Fitting a nanobody to a UspA domain from Jeongeupia

How does a binder grip a surface where oily side chains lie among charged ones? On this UspA domain-containing protein from Jeongeupia, the site spans a helical stretch and a neighbouring strand, mixing leucines, alanines and aromatic rings with acids, lysines and exposed backbone. Covering nonpolar surface can pay, but burying a charge without a partner is costly.

Target sequence: MTTILVPVDGSRQSMNAVEAALDFADYQPFDRLVLLNVQVPIVRGRSFMTDADVLAIYKAEADRAFEDACKTLEARGVRFEALAQPGPVAETIVRVAGEIGADHIYMGTRGYGAAISAMLGSVAGKVVGLSDLPVTLVN

Starting nanobody: QVQLQESGGGLVQAGGSLRLSCAASGNIFSLSFMGWYRQAPGKEREFVAAIAWDDLTAYADSVKGRFTISRDNAKNTVYLQMNSLKPEDTAVYYCASFNNRYWGQGTQVTVSS

Predicted starting complex, target first:
Amino acid sequence: MTTILVPVDGSRQSMNAVEAALDFADYQPFDRLVLLNVQVPIVRGRSFMTDADVLAIYKAEADRAFEDACKTLEARGVRFEALAQPGPVAETIVRVAGEIGADHIYMGTRGYGAAISAMLGSVAGKVVGLSDLPVTLVN
Amino acid sequence: QVQLQESGGGLVQAGGSLRLSCAASGNIFSLSFMGWYRQAPGKEREFVAAIAWDDLTAYADSVKGRFTISRDNAKNTVYLQMNSLKPEDTAVYYCASFNNRYWGQGTQVTVSS
């Protein structure tokens, strides 16, 4: 069983990673595809929020992050799982990869918040440095 | 590809209890964000309860203290325990996934006085 992990944040680069995984399936086949959206926990102002407020924010962010990937995978008839997990982004990607037994990570070179002049976003750079797994970076 | 199936509805007397289940089937996905909604005849669908990662839950004011949402990730199932039921809880109850993209067919709950 070959499992791939595809972190998504709703950016074009994360969608390019989804598409790359699908386009290369003939050469790098997989049995299980897991989408991951990492949510940075709300700390600033948390004490003034109900759990319902926090949940609504996390849900809205996950909905935005997964929307295009889910549409694409469903249109192509591809089985997938979608996880939303809290934590530091790169570290959570690597942790989840280990927990699900992923064999390969496909991710965008950049995501939201990356400097426009940067060739490699800070999350992607950290994942490459932290991961023992193959990582395919997609523009 | 994801299919949601509700069960556990039925007819119950006021003050009674029911437990609804929502099983995810087909191509499996995470239950990170799941919710229950309800719709009475002639009314708009309204939020009932939601559950996210860990123990974060939220409830509509009208059901707080009477309803409890929970989940069993090993079974890909979300539950709604409904206690102290009132006639105004009569509705079709729907399970929904994150982004409200996947909905079940609904299960009827009827509470008689």

All structures and binding effects here come from computation, and none has been measured at the bench. Numbering runs sequentially along each chain, without an antibody scheme. Each step makes substitutions in the binder and is compared with the parent, the best design so far.

1. R101K alters the binder's CDR3, where Arg101 rests on target Lys71 and forms a salt bridge with Glu74. Does binding drop? Prediction: no, it holds steady. Lysine keeps the bridge but loses the Lys71 contact, so either positive side chain seems adequate. The parent is unchanged.

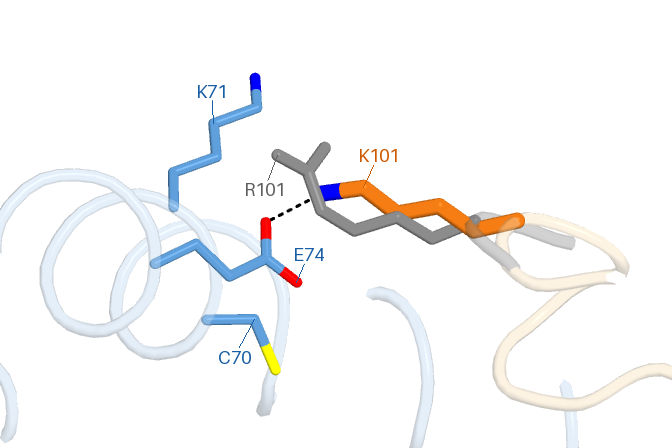
R101K near target Cys70, Lys71 and Glu74, with the old side chain gray, the new one orange and target residues blue. These views use one predicted model apiece and draw its polar contacts as dashes; some don't hold up in repeat predictions, and the text doesn't count them.

2. F33Q+Y102R replaces Phe33 in CDR1, which packs against target Tyr58, Lys59, Ala62 and Ala84, and Tyr102 in CDR3, which hydrogen-bonds to Glu74. True or false: binding changes very little? Prediction: true. Gln33 only grazes Leu55, and Arg102 finds no lasting partner. The binder shifts, and its Phe98 reaches target Lys59 while its Ser32 and Trp53 lose contacts. The rearrangement may offset the losses, but neither substitution is kept.

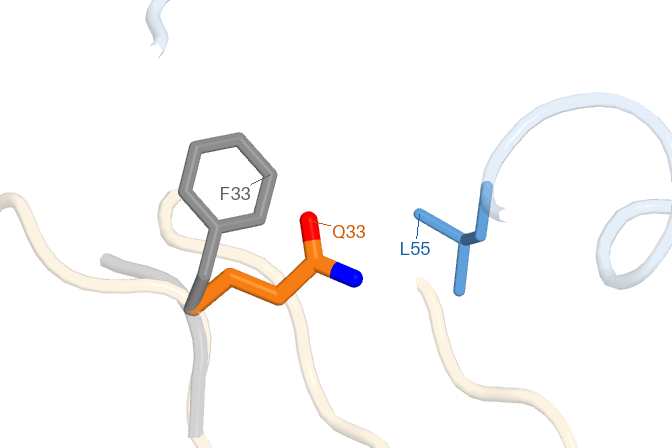
F33Q near target Leu55, with the old binder laid onto the new pose.

3. F29V+F33E changes two CDR1 rings: Phe29, which skims target residues Phe80 to Ala82, and Phe33, with its contacts from Tyr58 to Ala84. Is binding compromised? Prediction: yes, and the pair is dropped. No reliable binding position emerges. A charge on the largely nonpolar patch under residue 33 could be costly, though Val29 may share the blame.

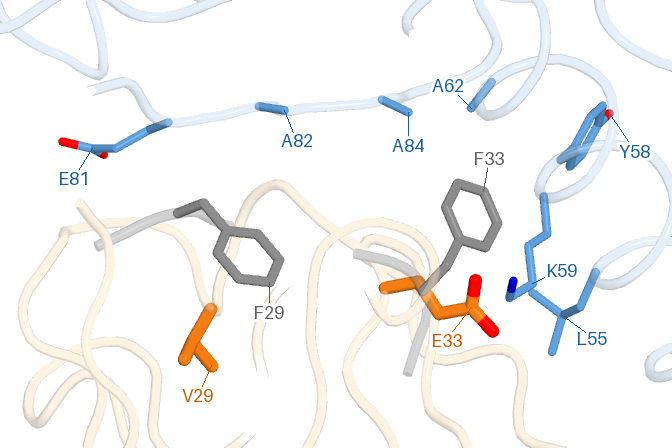
F29V+F33E with target Leu55, Tyr58, Lys59, Ala62, Glu81, Ala82 and Ala84.

4. L56D+N99K replaces Leu56 in CDR2, which lies against target Asp51, Leu55 and Tyr58, and Asn99 in CDR3, which touches Asp63 and makes a backbone hydrogen bond to it. Would this help or hurt? Prediction: it hurts badly, and the parent stays. The model cannot place the variant with confidence. Asp56 would plausibly give up nonpolar packing and repel target Asp51, but its effect cannot be separated from that of Lys99.

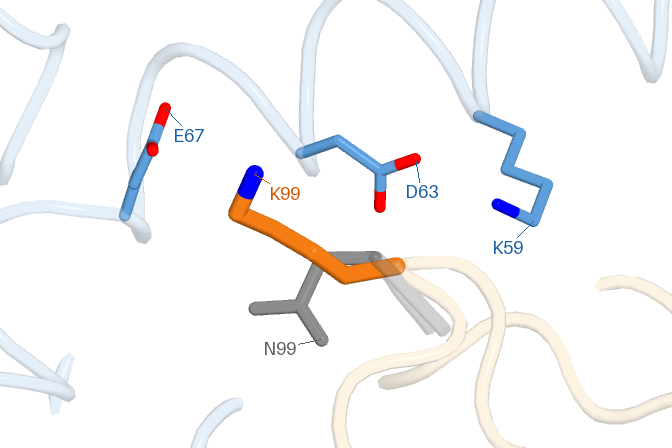
N99K near target Lys59, Asp63 and Glu67, with the variant laid onto the earlier design's pose.

5. I28A+A52M shrinks Ile28 in CDR1, which brushes target Phe80 and Glu81, and lengthens Ala52 in CDR2, which touches Leu55. Does binding fall? Prediction: no, it climbs, and this variant becomes the parent. Ala28 settles against Glu81, and Met52 covers both Leu55 and Tyr58. Binder Phe33 trades Tyr58 and Ala62 for Leu55, and binder Tyr102 loses its bond to Glu74. Fuller coverage of the helix is a likely benefit, although either substitution could contribute.

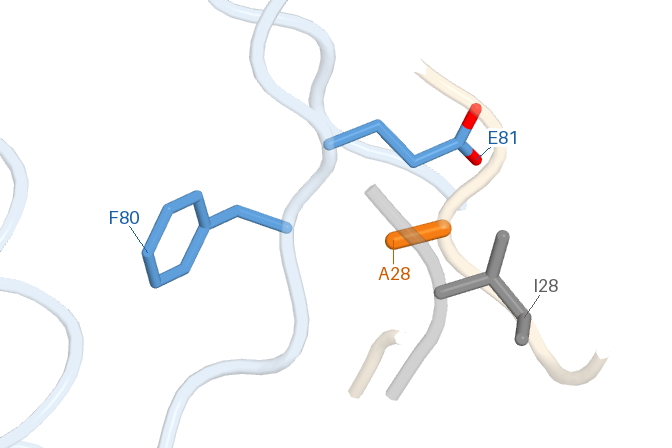
I28A beside target Phe80 and Glu81.

6. F29L+S30G concerns CDR1, where Phe29 now has no stable contact and Ser30 lightly meets target Ala82 and Leu83. True or false: binding stays much the same? Prediction: true. Leu29 packs against Leu83 and Gln85 and makes a backbone hydrogen bond to Gln85, while Gly30 just grazes Leu83. Binder Phe98 loses target Cys70, so gains and losses may cancel. The pair is not carried forward.

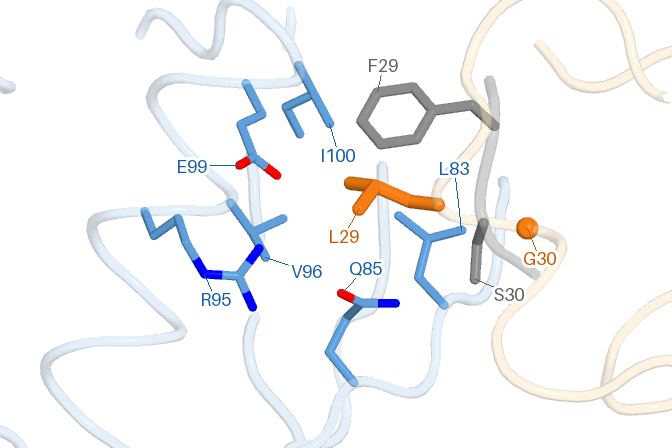
F29L+S30G with target Leu83, Gln85, Arg95, Val96, Glu99 and Ile100, the old binder laid onto the new pose.

7. I51Q+T57R changes two CDR2 residues at the rim: Ile51 skims target Leu55, and Thr57 skims Asp51, Ala52 and Leu55. Does binding suffer? Prediction: no, it strengthens, and both substitutions join the parent. The new side chains remain marginal to the interface, though binder Phe98 gains target Phe80. Arg57 might be attracted to Asp51, but no salt bridge appears, and the contacts leave the gain largely unexplained.

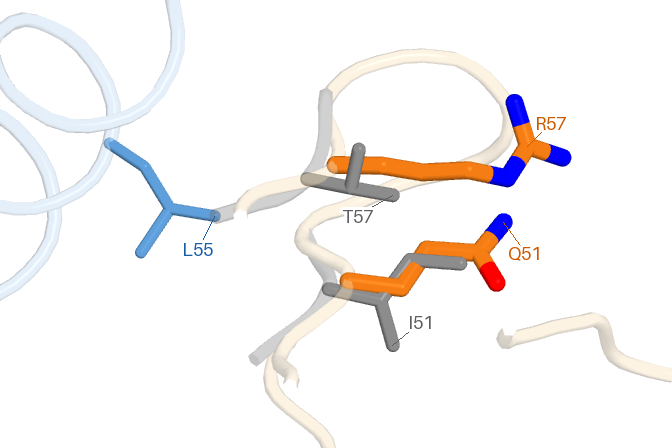
I51Q+T57R near target Leu55.

8. R57L replaces the new arginine, which has only glancing contact with target Asp51 and Leu55. Would that help or hurt the interaction? Prediction: it hurts, so Arg57 stays. Leucine grazes the same residues, but binder Gln1 loses target Phe80, and binder Trp53 loses a hydrogen bond to the Ala84 backbone. This suggests that a polar or positive side chain suits the rim better than an oily one.

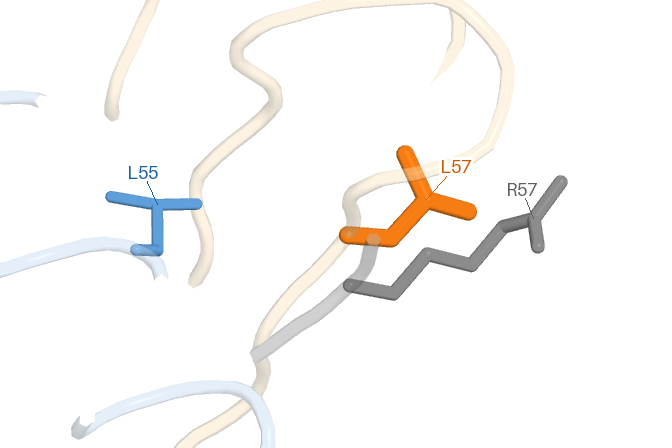
R57L near target Leu55.

9. S32N enlarges Ser32 in CDR1, which rests on target Ala84 and hydrogen-bonds to its backbone. Does binding drop? Prediction: yes, and the substitution is set aside. Asparagine keeps the bond but loses the packing, while binder Phe33 moves from target Leu55 to Ala62. The polar amide may fit poorly against this part of the strand.

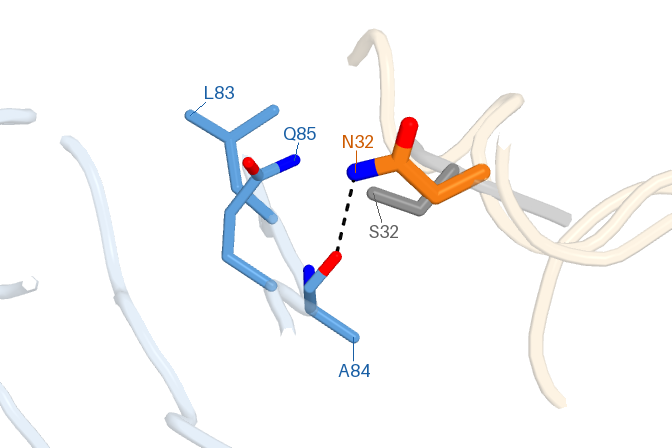
S32N beside target Leu83, Ala84 and Gln85.

10. N27V+N99K replaces Asn27 in CDR1, which brushes target Glu81, and Asn99, which packs against Asp63. True or false: the pair makes little difference? Prediction: false; binding deteriorates, and the parent stands. Lys99 keeps the Asp63 contact and adds a salt bridge to Glu67, while Val27 skims Val78 and Arg79. However, binder Gln1 and Phe98 both lose target Phe80, and binder Trp53 loses its bond to Ala84. An exposed salt bridge may not repay such losses.

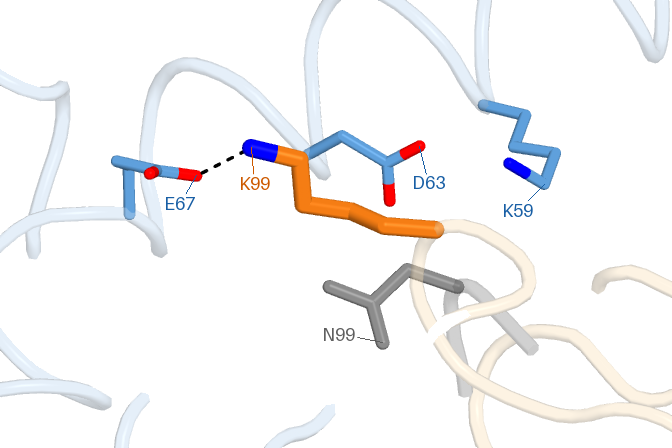
N99K among target Lys59, Asp63 and Glu67.

11. M52I swaps out the methionine that in this parent spans target Leu55, Tyr58 and Lys59. Is binding compromised? Prediction: yes, so Met52 remains. Isoleucine holds Leu55 and Tyr58 but misses Lys59. Both side chains are nonpolar, so methionine's longer reach and flexibility probably make the difference.

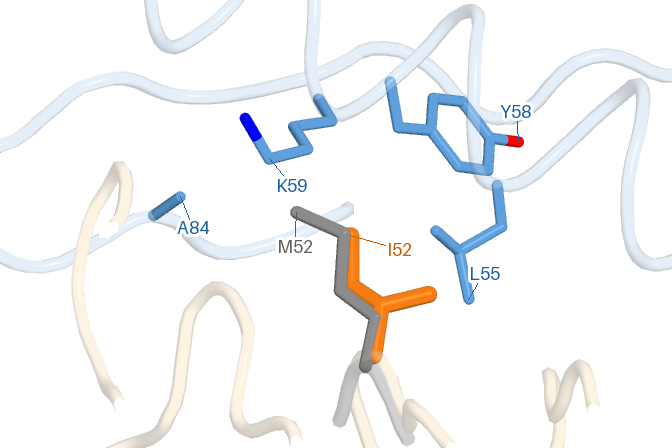
M52I with target Leu55, Tyr58, Lys59 and Ala84.

12. F33L+N100G changes Phe33, now lying on target Leu55 and Lys59, and Asn100 in CDR3, which just reaches Lys59. Would this help or hurt? Prediction: it hurts, and neither substitution is kept. Both new residues lack steady contacts, and binder Phe98 loses target Cys70 and Phe80. Leucine may be too small to replace the ring in this pose, or glycine may loosen CDR3.

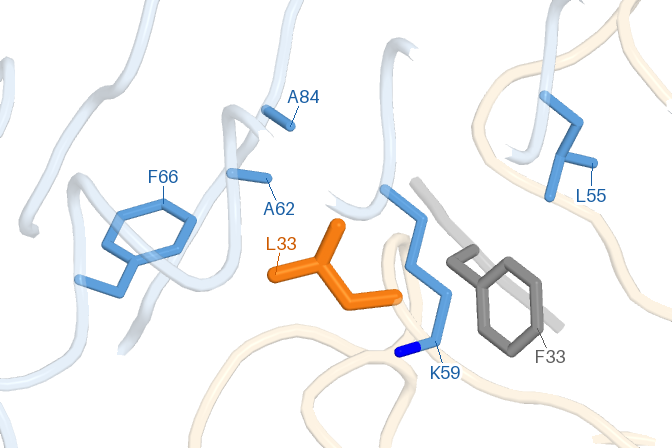
F33L with target Leu55, Lys59, Ala62, Phe66 and Ala84.

13. L56R+F98L replaces Leu56, which covers target Asp51, Val54, Leu55 and Tyr58, and Phe98 in CDR3, which sits against Phe66, Cys70, Phe80 and Ala82. Does binding decline? Prediction: yes, steeply, leaving the parent in place. No trustworthy complex is found. Disturbing two largely nonpolar clusters at once is the likely cause, with each one's share unknown.

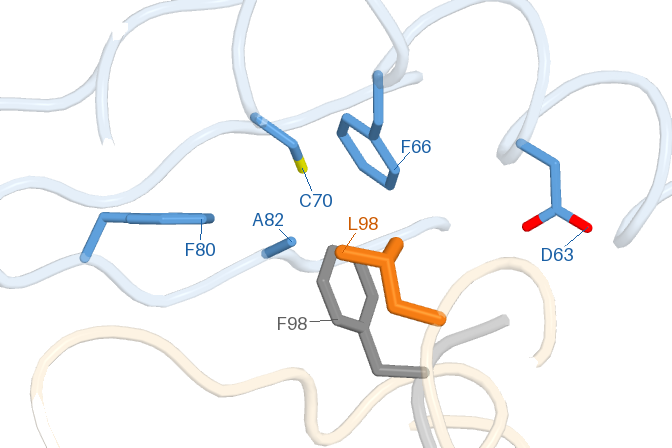
F98L with target Asp63, Phe66, Cys70, Phe80 and Ala82.

14. F33M alone exchanges the ring on target Leu55 and Lys59 for a flexible chain. True or false: binding hardly changes? Prediction: false; it weakens, and Phe33 is retained. Methionine turns to Ala62, Phe66 and Ala84, while binder Gln1 and Phe98 lose target Phe80. The ring seems to suit this parent's pose, although the shifted variant in step 2 manages without it.

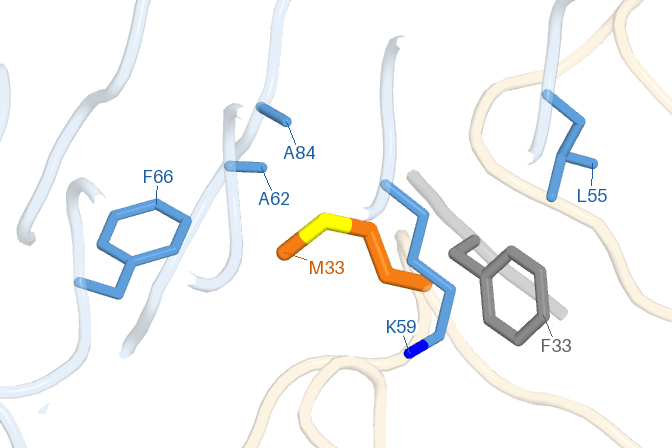
F33M with target Leu55, Lys59, Ala62, Phe66 and Ala84.

15. M52D puts a short acid where methionine covers target Leu55, Tyr58 and Lys59. Does binding suffer? Prediction: yes, severely, and the variant is discarded. Aspartate scarcely reaches Leu55 and Tyr58 and forms no bridge to Lys59. Binder Ser32 and Trp53 both lose their bonds to the target's Ala84 backbone. Lost packing and the cost of stripping water from a charge probably combine.

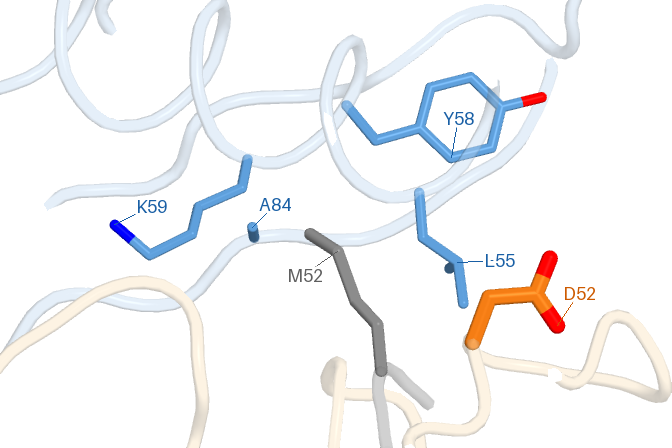
M52D with target Leu55, Tyr58, Lys59 and Ala84.

16. S32F puts a ring in place of the serine that touches target Ala84 and hydrogen-bonds to its backbone. Would that help or hurt? Prediction: it helps, and Phe32 is kept. The hydrogen bond goes, as does binder Phe98's contact with target Phe80, but the new ring packs against Phe66, Ala82, Leu83 and Ala84. Filling this nonpolar space between helix and strand appears to be worth more than the bond, which asparagine preserves in step 9 without benefit.

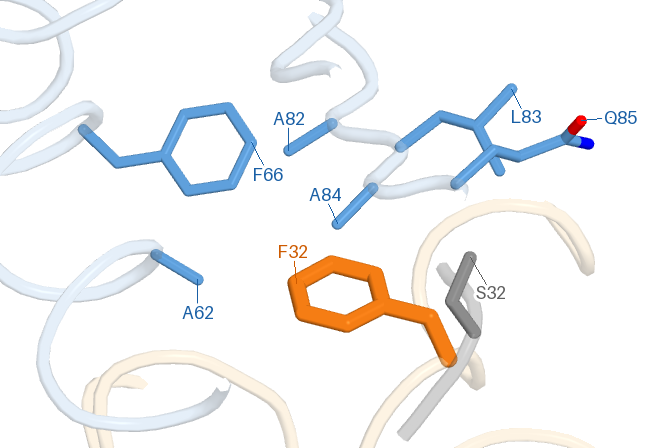
S32F with target Ala62, Phe66, Ala82, Leu83, Ala84 and Gln85.

The best design overall carries I28A+S32F+I51Q+A52M+T57R. It is predicted to bind far better than the starting nanobody, with moderate confidence in the modelled interface.

Final sequence: QVQLQESGGGLVQAGGSLRLSCAASGNAFSLFFMGWYRQAPGKEREFVAAQMWDDLRAYADSVKGRFTISRDNAKNTVYLQMNSLKPEDTAVYYCASFNNRYWGQGTQVTVSS

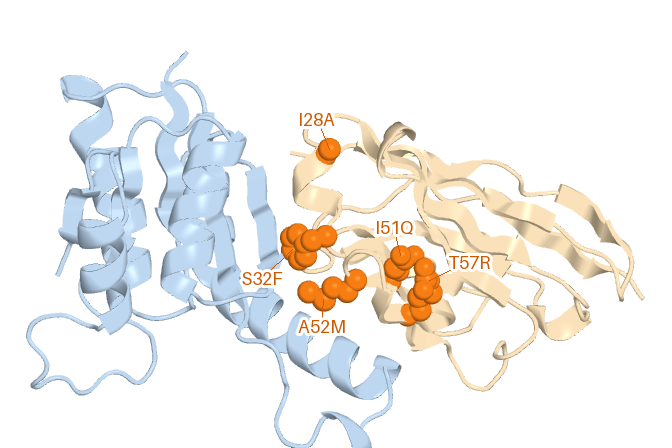
The whole final complex, with the target pale blue, the binder pale orange and side chains that differ from the start as orange spheres.

What does this target want from a binder? The predictions favor broad nonpolar coverage. On the helical side, binder Met52, Leu56 and Phe33 gather around target Leu55, with a long, flexible side chain preferred at 52 and a ring at 33 in this pose. Toward the strand, they favor a ring at binder position 32, beside Phe98 on target Phe66 and Ala82. Binder Trp53 spans target Tyr58 and Ala84 to Pro86 and bonds to the Ala84 backbone, though it is never itself varied.

At the edges, the predictions favor polar residues: arginine over leucine at binder position 57, and either arginine or lysine at 101, facing target Glu74. They argue against an acid at binder position 52 and asparagine at 32. Less certainly, since these come only in pairs, they argue against charges at 56, an acid at 33, lysine at 99 and a smaller side chain at 98. A new salt bridge or hydrogen bond is no guarantee of better predicted binding when packing is lost elsewhere.